The target is the HTH-type transcriptional repressor NsrR from Fusobacterium, and the binder is a 68-residue minibinder. Every structure and effect described here is computed from a predicted complex, and none is measured.

Target sequence: MKITQESDYAIKIVLYLSKLDKGEIANAREISEAEQMSMKFALKILRRLCKVKLVESFRGIKGGYKLKKSANDISLRSVIEVIQGDLFINTSLKNVNSAKKVEADPVNSLLYSIQEEVKAKLSNTSFKDLKDASAE

Starting design: SPETPEQKRRREDMYNRSKNVLEYAKEHGEFGPAGVKEKSDSMMAKMRRIGISEEQAREVIEKVLREL

Backbone model:
């Protein structure tokens, strides 16, 4: 189970945006400078986050980006999976329709249980929780 | 002494962000003295984190408030 570089930076962007006040909008330059990434890379990730309706974009001189949902309604799991897809511990568990194979194999049954515990922890961690933990 | 282009850009970005925040507060009935202070203090803290002096940050907020 591996979190990709793109997912890692998407987490950073969503966390940054979770700290904005109501009405506040940050541009891509501000985001890229704050999170120490190239502007091109930040724009790539922001475009993907907009496509899946986690982030909203605004045009104009005062334009930029903000979260489309409350930080409390965005889980760490949802951001990771939007960027890299489903999380799985090994190849035999990659296909969701393999539930019958999991039940028939004791090793895969144990690994599936571990995988679901990790996913549950990621689902139970919101960006409000992460924002509060990174308090000034 | 004159600002660098980078310093000017950061100040202009924070002016626009502060204006968006305070306009939102005005439009949503959160523009009483306590609401203005809360939002202004939040934006001033953000400006200080990126190296804008307290005096310049105050000037940005005052300019925004004069325009609203």
């Amino acid at each position: 189970m591996k979190i990709t570089q793109e997912s890692d930076y998407a987490i950073k962007i969503v966390l940054y945006l979770s700290k904005l006040d109501k009405g506040e909008i940050a541009n891509a330059r501000e985001i890229s400078e704050a999170e120490q990434m190239s502007m091109k890379f930040a724009l790539k990730i922001l475009r993907r986050l907009c496509k899946v309706k986690l982030v909203e974009s605004f045009r104009g001189i005062k334009g930029g980006y903000k979260l489309k949902k409350s930080a409390n309604d965005i889980s760490l799991r949802s951001v990771i999976e939007v960027i890299q897809g489903d999380l799985f511990i090994n190849t035999s568990l990659k296909n969701v329709n393999s539930a019958k194979k999991v039940e028939a194999d004791p090793v895969n049954s144990l690994l599936y249980s571990i995988q679901e515990e990790v996913k549950a922890k990621l689902s139970n961690t919101s960006f409000k929780d992460l924002k509060d933990a990174s308090a000034e | 002494s004159p600002e660098t282009p980078e310093q000017k850009r950061r100040r202009e970005d924070m002016y626009n962000r502060s204006k968006n925040v305070l306009e939102y507060a005005k439009e949503h009935g959160e523009f009483g003295p306590a609401g203005v202070k809360e939002k202004s203090d939040s934006m001033m803290a953000k400006m200080r984190r990126i190296g804008i002096s307290e005096e310049q940050a105050r000037e940005v907020i005052e300019k925004v408030l004069r325009e609203l």

The binder sets two helices against a helix-and-loop patch rich in acidic residues. On helix 1, R17 hydrogen bonds to target Y16 and forms salt bridges with target E24 and E30. R10 pairs with target E33, D13 hydrogen bonds to target N27, and V21 and Y24 cover the target loop from D21 to E24. On helix 2, K46 bridges target D21 and E24, S42 hydrogen bonds to target D21, and R49 pairs with target E136. Like charges also meet: binder E6, R9 and D13 lie near target E33, R29 and E30, respectively.

Each design is made from the best one so far, called the reference, and compared with it.

## Design 1

The modeled complex suggests that R9Y, R17N and V21N together greatly loosen binding versus the reference. Asparagine is neutral and probably too short to replace R17 between target Y16, E24 and E30. V21N also puts a polar group where valine rests against target D21 and E24. The variant has no reliable placement, so its new contacts are unknown, and the starting design stays.

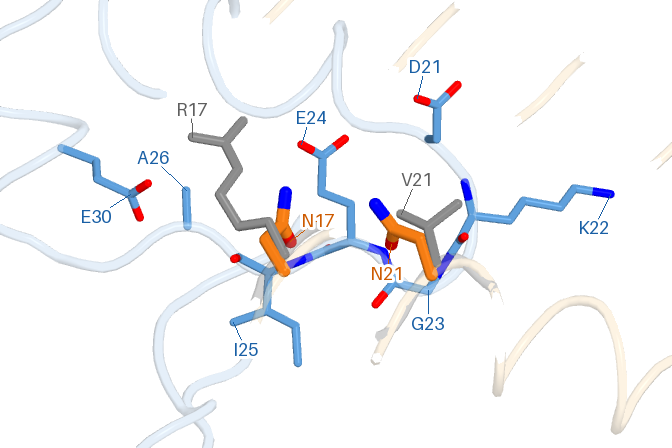
R17N and V21N overlaid on the reference pose near target D21, E24 and E30, with old side chains gray, new ones orange and target residues blue. Each close-up shows one of several predicted models, with close polar atoms joined by dashes; the description keeps to bonds found in a majority of the models.

## Design 2

Versus the reference, the R10H, N16W, R17Y variant is predicted to be a much weaker binder. It gives up two arginines that pair with target E33, E24 and E30, and adds a bulky ring where N16 grazes target K62. Lost charge pairing is a plausible cause, though the docking is too uncertain to show where the rings go. None of the mutations is kept.

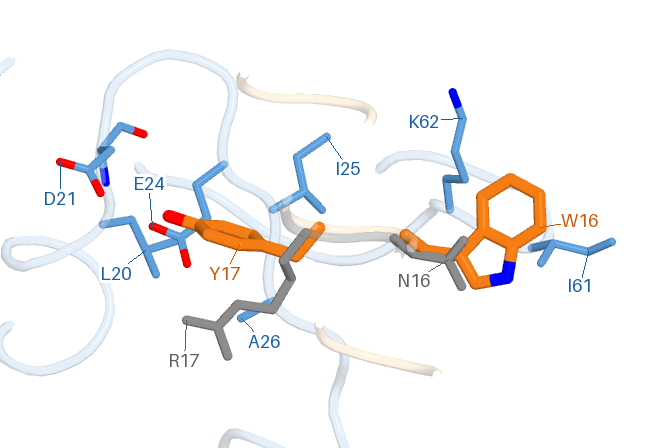
R17Y and N16W overlaid on the reference pose, with target E24, A26 and K62.

## Design 3

Mutations: D13N, M43W, K46R | predicted binding call: weakened relative to the reference. In the reference, D13 bonds to target N27, M43 leans on target E24, and K46 reaches target D21, E24 and the K19 backbone. Arginine preserves the charge, but two larger side chains may crowd the space around target E24. No dependable pose confirms this, and the reference stands.

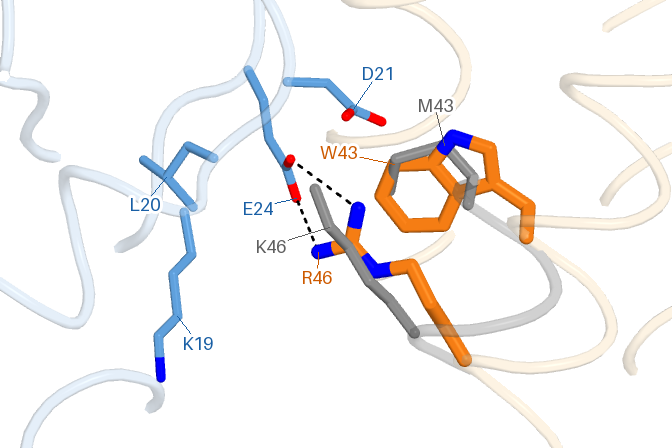
K46R and M43W beside target K19, D21 and E24.

## Design 4

Modeling suggests that M14W, E27K and K39R greatly tighten binding versus the reference. M14 only brushes target E30, and W14 brushes both E24 and E30 of the target. Positions 27 and 39 make no lasting contact before or after. Elsewhere, D13 gains a salt bridge with target R29, and R17 settles against target A26.

These modest changes do not fully explain so large a gain. Tryptophan may adjust how helix 1 sits, and E27K may suit the acidic patch from a distance, but neither is tested alone. This design becomes the reference.

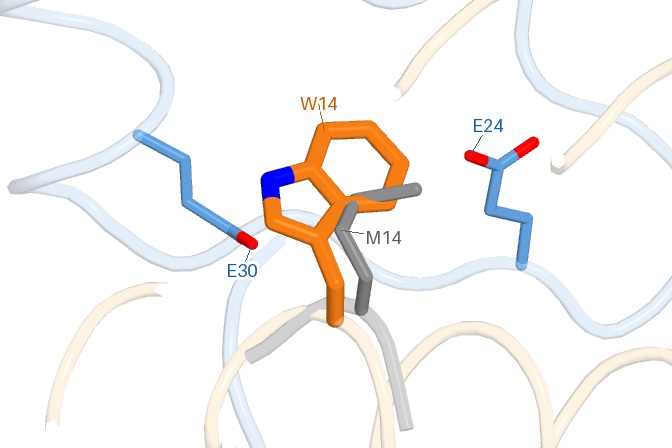
M14W beside target E24 and E30.

## Design 5

Against the new reference, the R10K, G32S, S42R variant is expected to bind far more weakly. R10 has no persistent target contact in this reference, nor does loop residue G32, while S42 hydrogen bonds to target D21. Glycine may allow a turn that serine strains, but the variant cannot be placed with confidence and the contacts offer no clear cause. It is set aside.

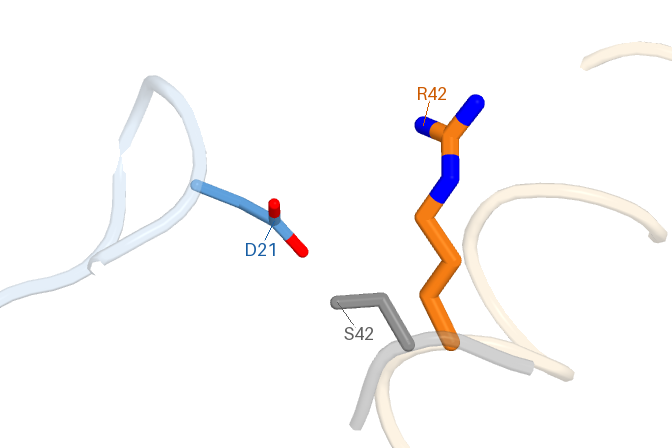
S42R beside target D21.

## Design 6

Mutations: N16Y, R17K, N20L | predicted binding call: greatly weakened relative to the reference. In the reference, N16 lies against target K62 and N20 hydrogen bonds to that residue's backbone, which a leucine side chain cannot do. Lysine keeps the charge at 17 but lacks the broad guanidinium group that probably lets arginine engage target Y16, E24 and E30 together. The new contacts are unresolved, and nothing carries forward.

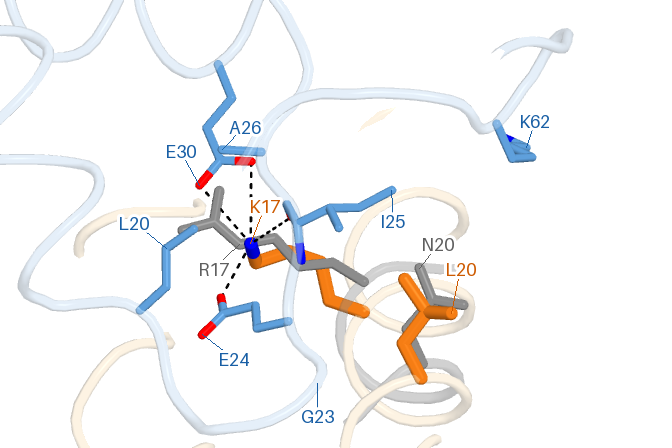
R17K and N20L among target E24, A26, E30 and K62.

## Design 7

The computed complex points to much looser binding than the reference with R9M, E23I and K46L. Leucine cannot reproduce the salt bridges from K46 to target D21 and E24, and isoleucine cannot replace the one from E23 to target K62. Any relief from removing the R9 charge beside target R29 seems outweighed. The variant finds no clear pose and is dropped.

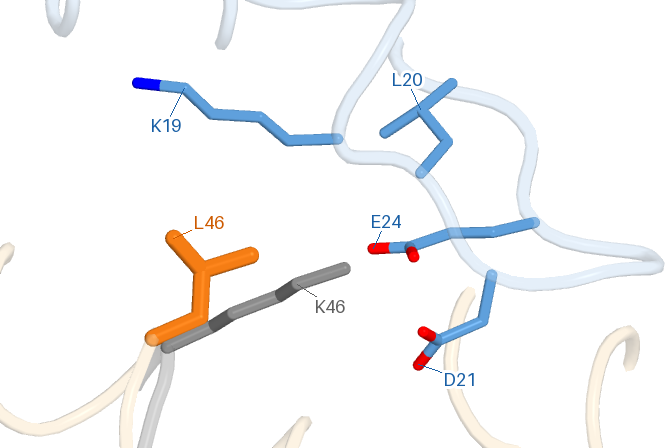
K46L overlaid on the reference pose, with target K19, D21 and E24.

## Design 8

Versus the reference, the R17K, N20I, M43R variant is modeled as much the weaker binder. Isoleucine removes the amide that bonds to the target K62 backbone, and lysine again may serve the partners of R17 poorly. Arginine at 43 could in principle pair with target E24, but there is no trustworthy pose to show it. The reference holds.

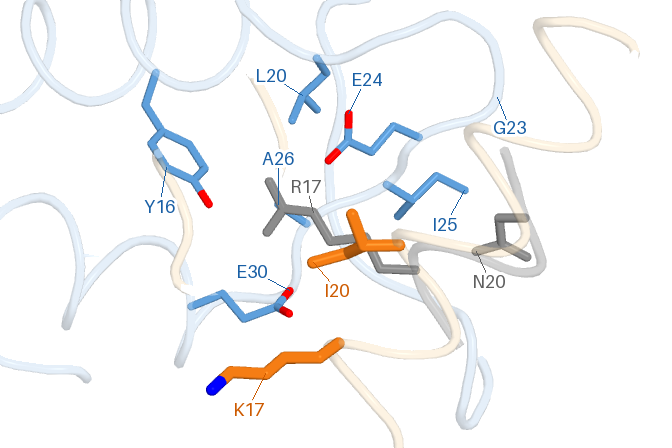
R17K and N20I overlaid on the reference pose, with target Y16, E24 and E30.

## Design 9

Mutations: R9Y, R17K, E23W | predicted binding call: greatly weakened relative to the reference. N20 is intact this time, but E23W removes the charge facing target K62, and R9Y places a ring where arginine meets target R29. The placement is uncertain. Another loss involving R17K hints that charge alone is insufficient there, although lysine is never tested by itself. Design 4 remains the reference.

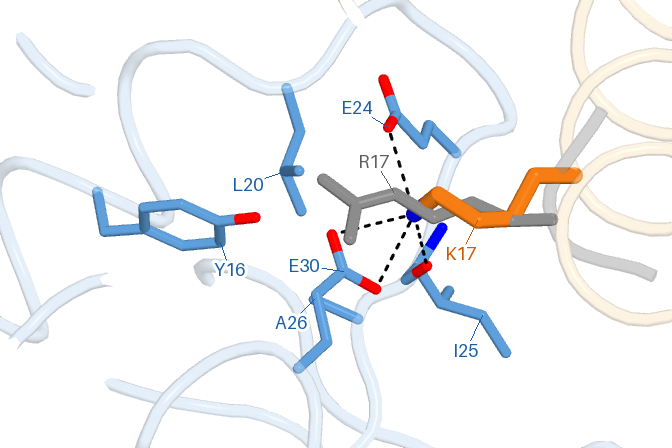
R17K among target Y16, E24, A26 and E30.

## Design 10

The modeled complex suggests that R10K, G35E and S42R tighten binding versus the reference. R42 lies along target D21 and forms a salt bridge where serine offers a hydrogen bond. K10 skims target E30 and E33, and E35 has no stable partner. R9 gains salt bridges with target E30 and E33, and W14 gains a hydrogen bond to target E30. The bridges from D13 to target R29 and from R17 to target E30 are lost.

Design 5 shares R10K and S42R, so the opposite outcomes trace to G32S, G35E or both, neither at a position with a steady contact in their shared parent. This design becomes the reference.

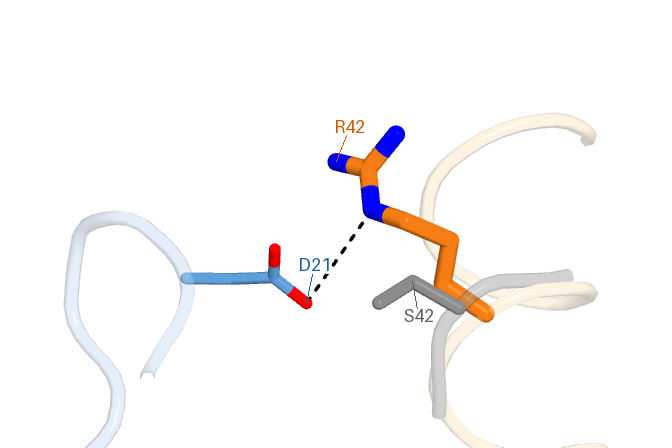
S42R with target D21.

## Design 11

Compared with this reference, the R17I, Y24I, R42L variant is predicted to bind far less well. Aliphatic side chains cannot form the salt bridges from R17 to target E24 and from R42 to target D21. Y24I also removes the ring lying over target K22 and G23. No convincing pose emerges, plausibly because greasy groups are poor partners for carboxylates. The mutations are discarded.

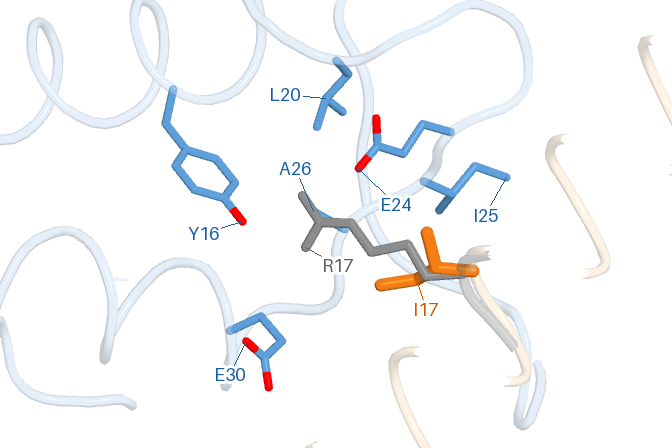
R17I overlaid on the reference pose, with target Y16, E24 and A26.

## Design 12

Mutations: D13N, W14M, R42S | predicted binding call: about unchanged relative to the reference. N13 rests on target E30 and lacks the bond from D13 to target N27. M14 only grazes target E30, and S42 returns to a hydrogen bond with target D21.

R17 recovers its bridge to target E30 while leaving target A26, and V21 meets target D21. R9 loses its bridge to target E30, and N20 its bond to target K62. These trades may cancel, which suggests that W14 and R42 are dispensable in this combination. Design 10 stays the reference.

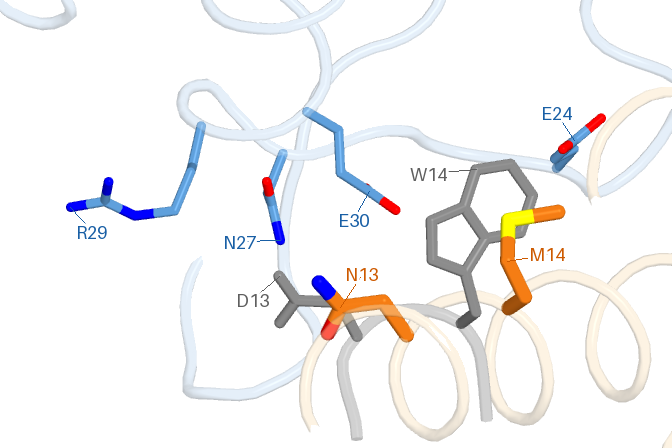
D13N and W14M near target E24, N27, R29 and E30.

## Design 13

Modeling indicates that R9N, K46Y and I50K sharply loosen binding versus the reference. Neutral residues replace R9, which pairs with target E30 and E33, and K46, which pairs with target D21 and E24. A new charge at 50, where isoleucine hardly reaches target E30, apparently does not compensate. The docking is unreliable and the design is not kept.

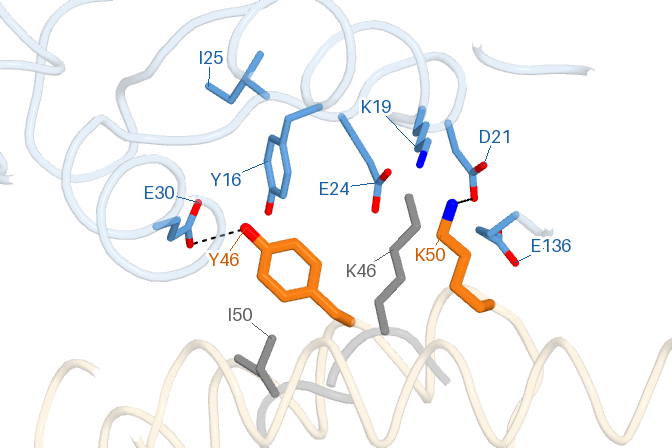
K46Y and I50K near target K19, D21, E24 and E30.

## Design 14

Versus the reference, the R17F, E23K, R42Y variant is expected to be a far weaker binder. Phenylalanine can neither make the hydrogen bond from R17 to target Y16 nor pair with target E24. Tyrosine removes the charge facing target D21, and E23K may turn attraction to target K62 into repulsion. Without a settled pose these remain inferences, and the reference is retained.

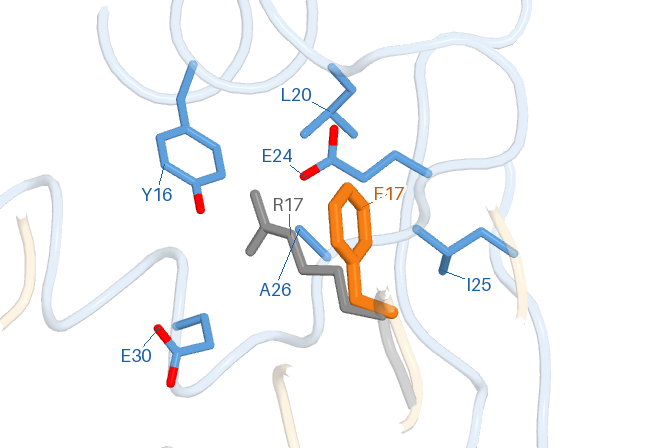
R17F overlaid on the reference pose, with target Y16, E24 and E30.

## Design 15

Mutations: R9Y, N20Q, M43H | predicted binding call: greatly weakened relative to the reference. Tyrosine forfeits the R9 salt bridges to target E30 and E33. Glutamine keeps an amide at 20 but may overshoot the target K62 backbone, and histidine may fit against target E24 less easily than flexible methionine. The variant's own contacts cannot be assigned, and it goes no further.

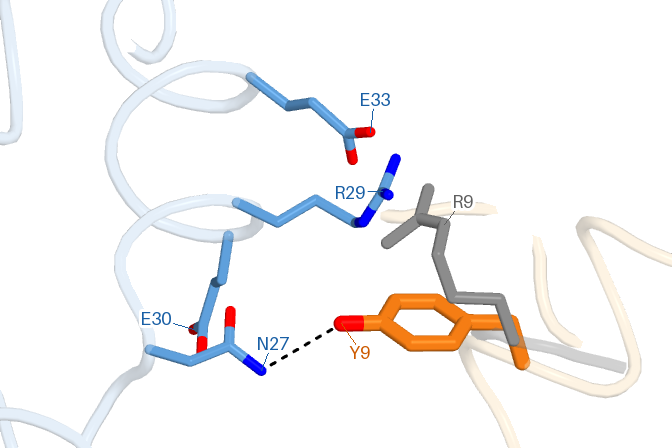
R9Y near target N27, R29, E30 and E33.

## Design 16

The computed complex suggests that binder mutations K10R, E30Q and R42H greatly loosen binding versus the reference. K10 makes only glancing contact with target E30 and E33, as the binder's own E30 does with target K22. Mostly neutral histidine is unlikely to keep the salt bridge to target D21, yet design 12 tolerates serine there. With no firm pose, the contacts leave the size of this loss unexplained. The reference stands.

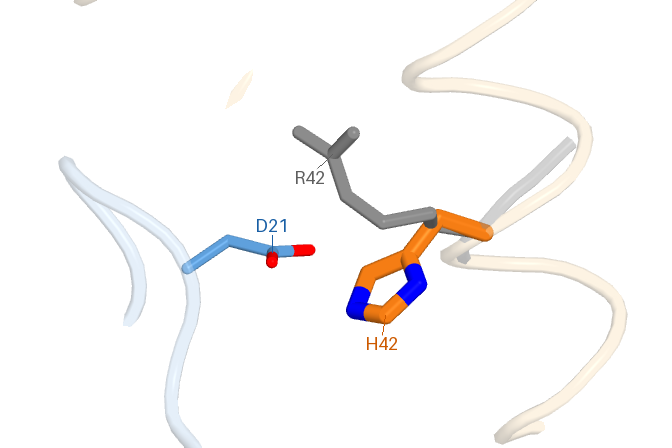
R42H beside target D21.

## Design 17

Against the reference, the R9Q, N16E, M43K variant is predicted to be much weaker at binding. Two mutations look complementary, with glutamate at a position that touches target K62 and lysine at one that touches target E24. Neither pairing can be confirmed from the uncertain placement. Glutamine lacks the charge that R9 offers target E30 and E33, which may contribute to the loss. None is adopted.

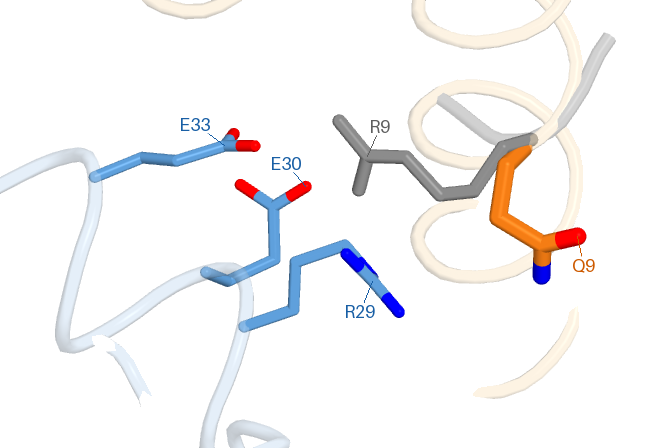
R9Q overlaid on the reference pose, with target R29, E30 and E33.

## Design 18

Mutations: R9P, N20Y, R42E | predicted binding call: greatly weakened relative to the reference. Proline removes the salt bridges to target E30 and E33 and may distort helix 1. Tyrosine replaces the small amide bonded to the target K62 backbone, and glutamate would face the like charge of target D21. Any of these could explain why no reliable pose appears. The reference is unchanged.

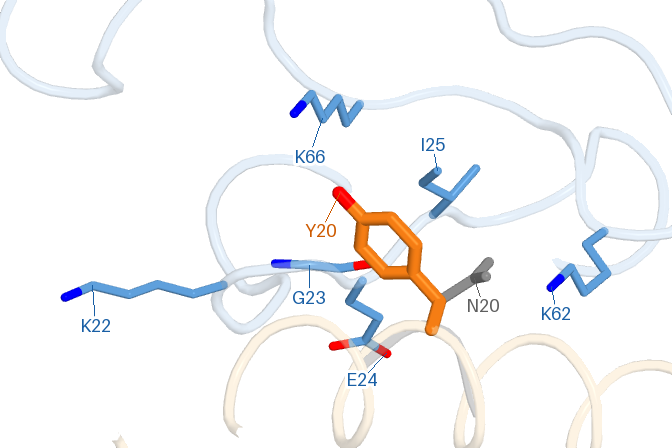
N20Y overlaid on the reference pose, with target K22, G23, E24 and K62.

## Final design and what the target favors

The best design overall is design 10, predicted to bind far better than the start and with a confidently modeled interface. It carries R10K, M14W, E27K, G35E, K39R and S42R.

Final sequence: SPETPEQKRKREDWYNRSKNVLEYAKKHGEFGPAEVKERSDRMMAKMRRIGISEEQAREVIEKVLREL

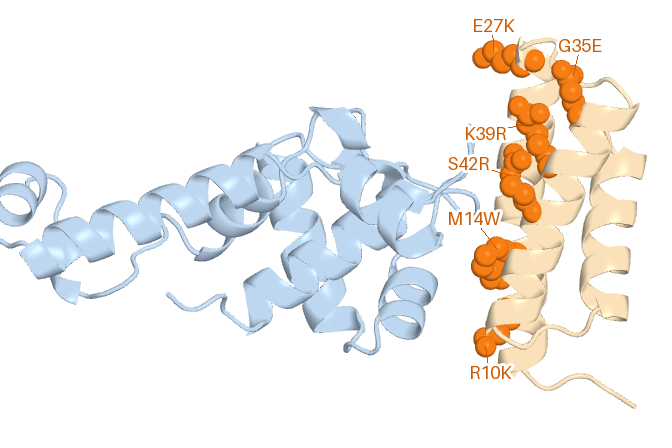
The whole final complex, with the target pale blue, the binder pale orange and side chains that differ from the start as orange spheres.

The predictions favor long, positively charged side chains facing the target's acids. R17 engages target Y16, E24 and A26, K46 holds target D21, E24 and the K19 backbone, and R9 pairs with target E30 and E33. Every design that replaces one of these fares worse, even with a lysine-for-arginine swap or its reverse, although other mutations always come along.

Around this core, the favored designs keep Y24 over target K22 and G23, V21 and M43 against target E24, and the small amides N16 and N20 with acidic E23 beside target K62. There is more freedom at binder positions 13, 14 and 42, where aspartate, tryptophan and arginine do about as well as the combination of asparagine, methionine and serine. Positions outside the interface can matter too, as the contrast between G32S and G35E shows.

The predictions argue against trading the core charges for neutral, aliphatic or aromatic groups, enlarging N20, or replacing M43. They also disfavor the combinations that put proline in helix 1 or introduce a like charge opposite target D21 or K62.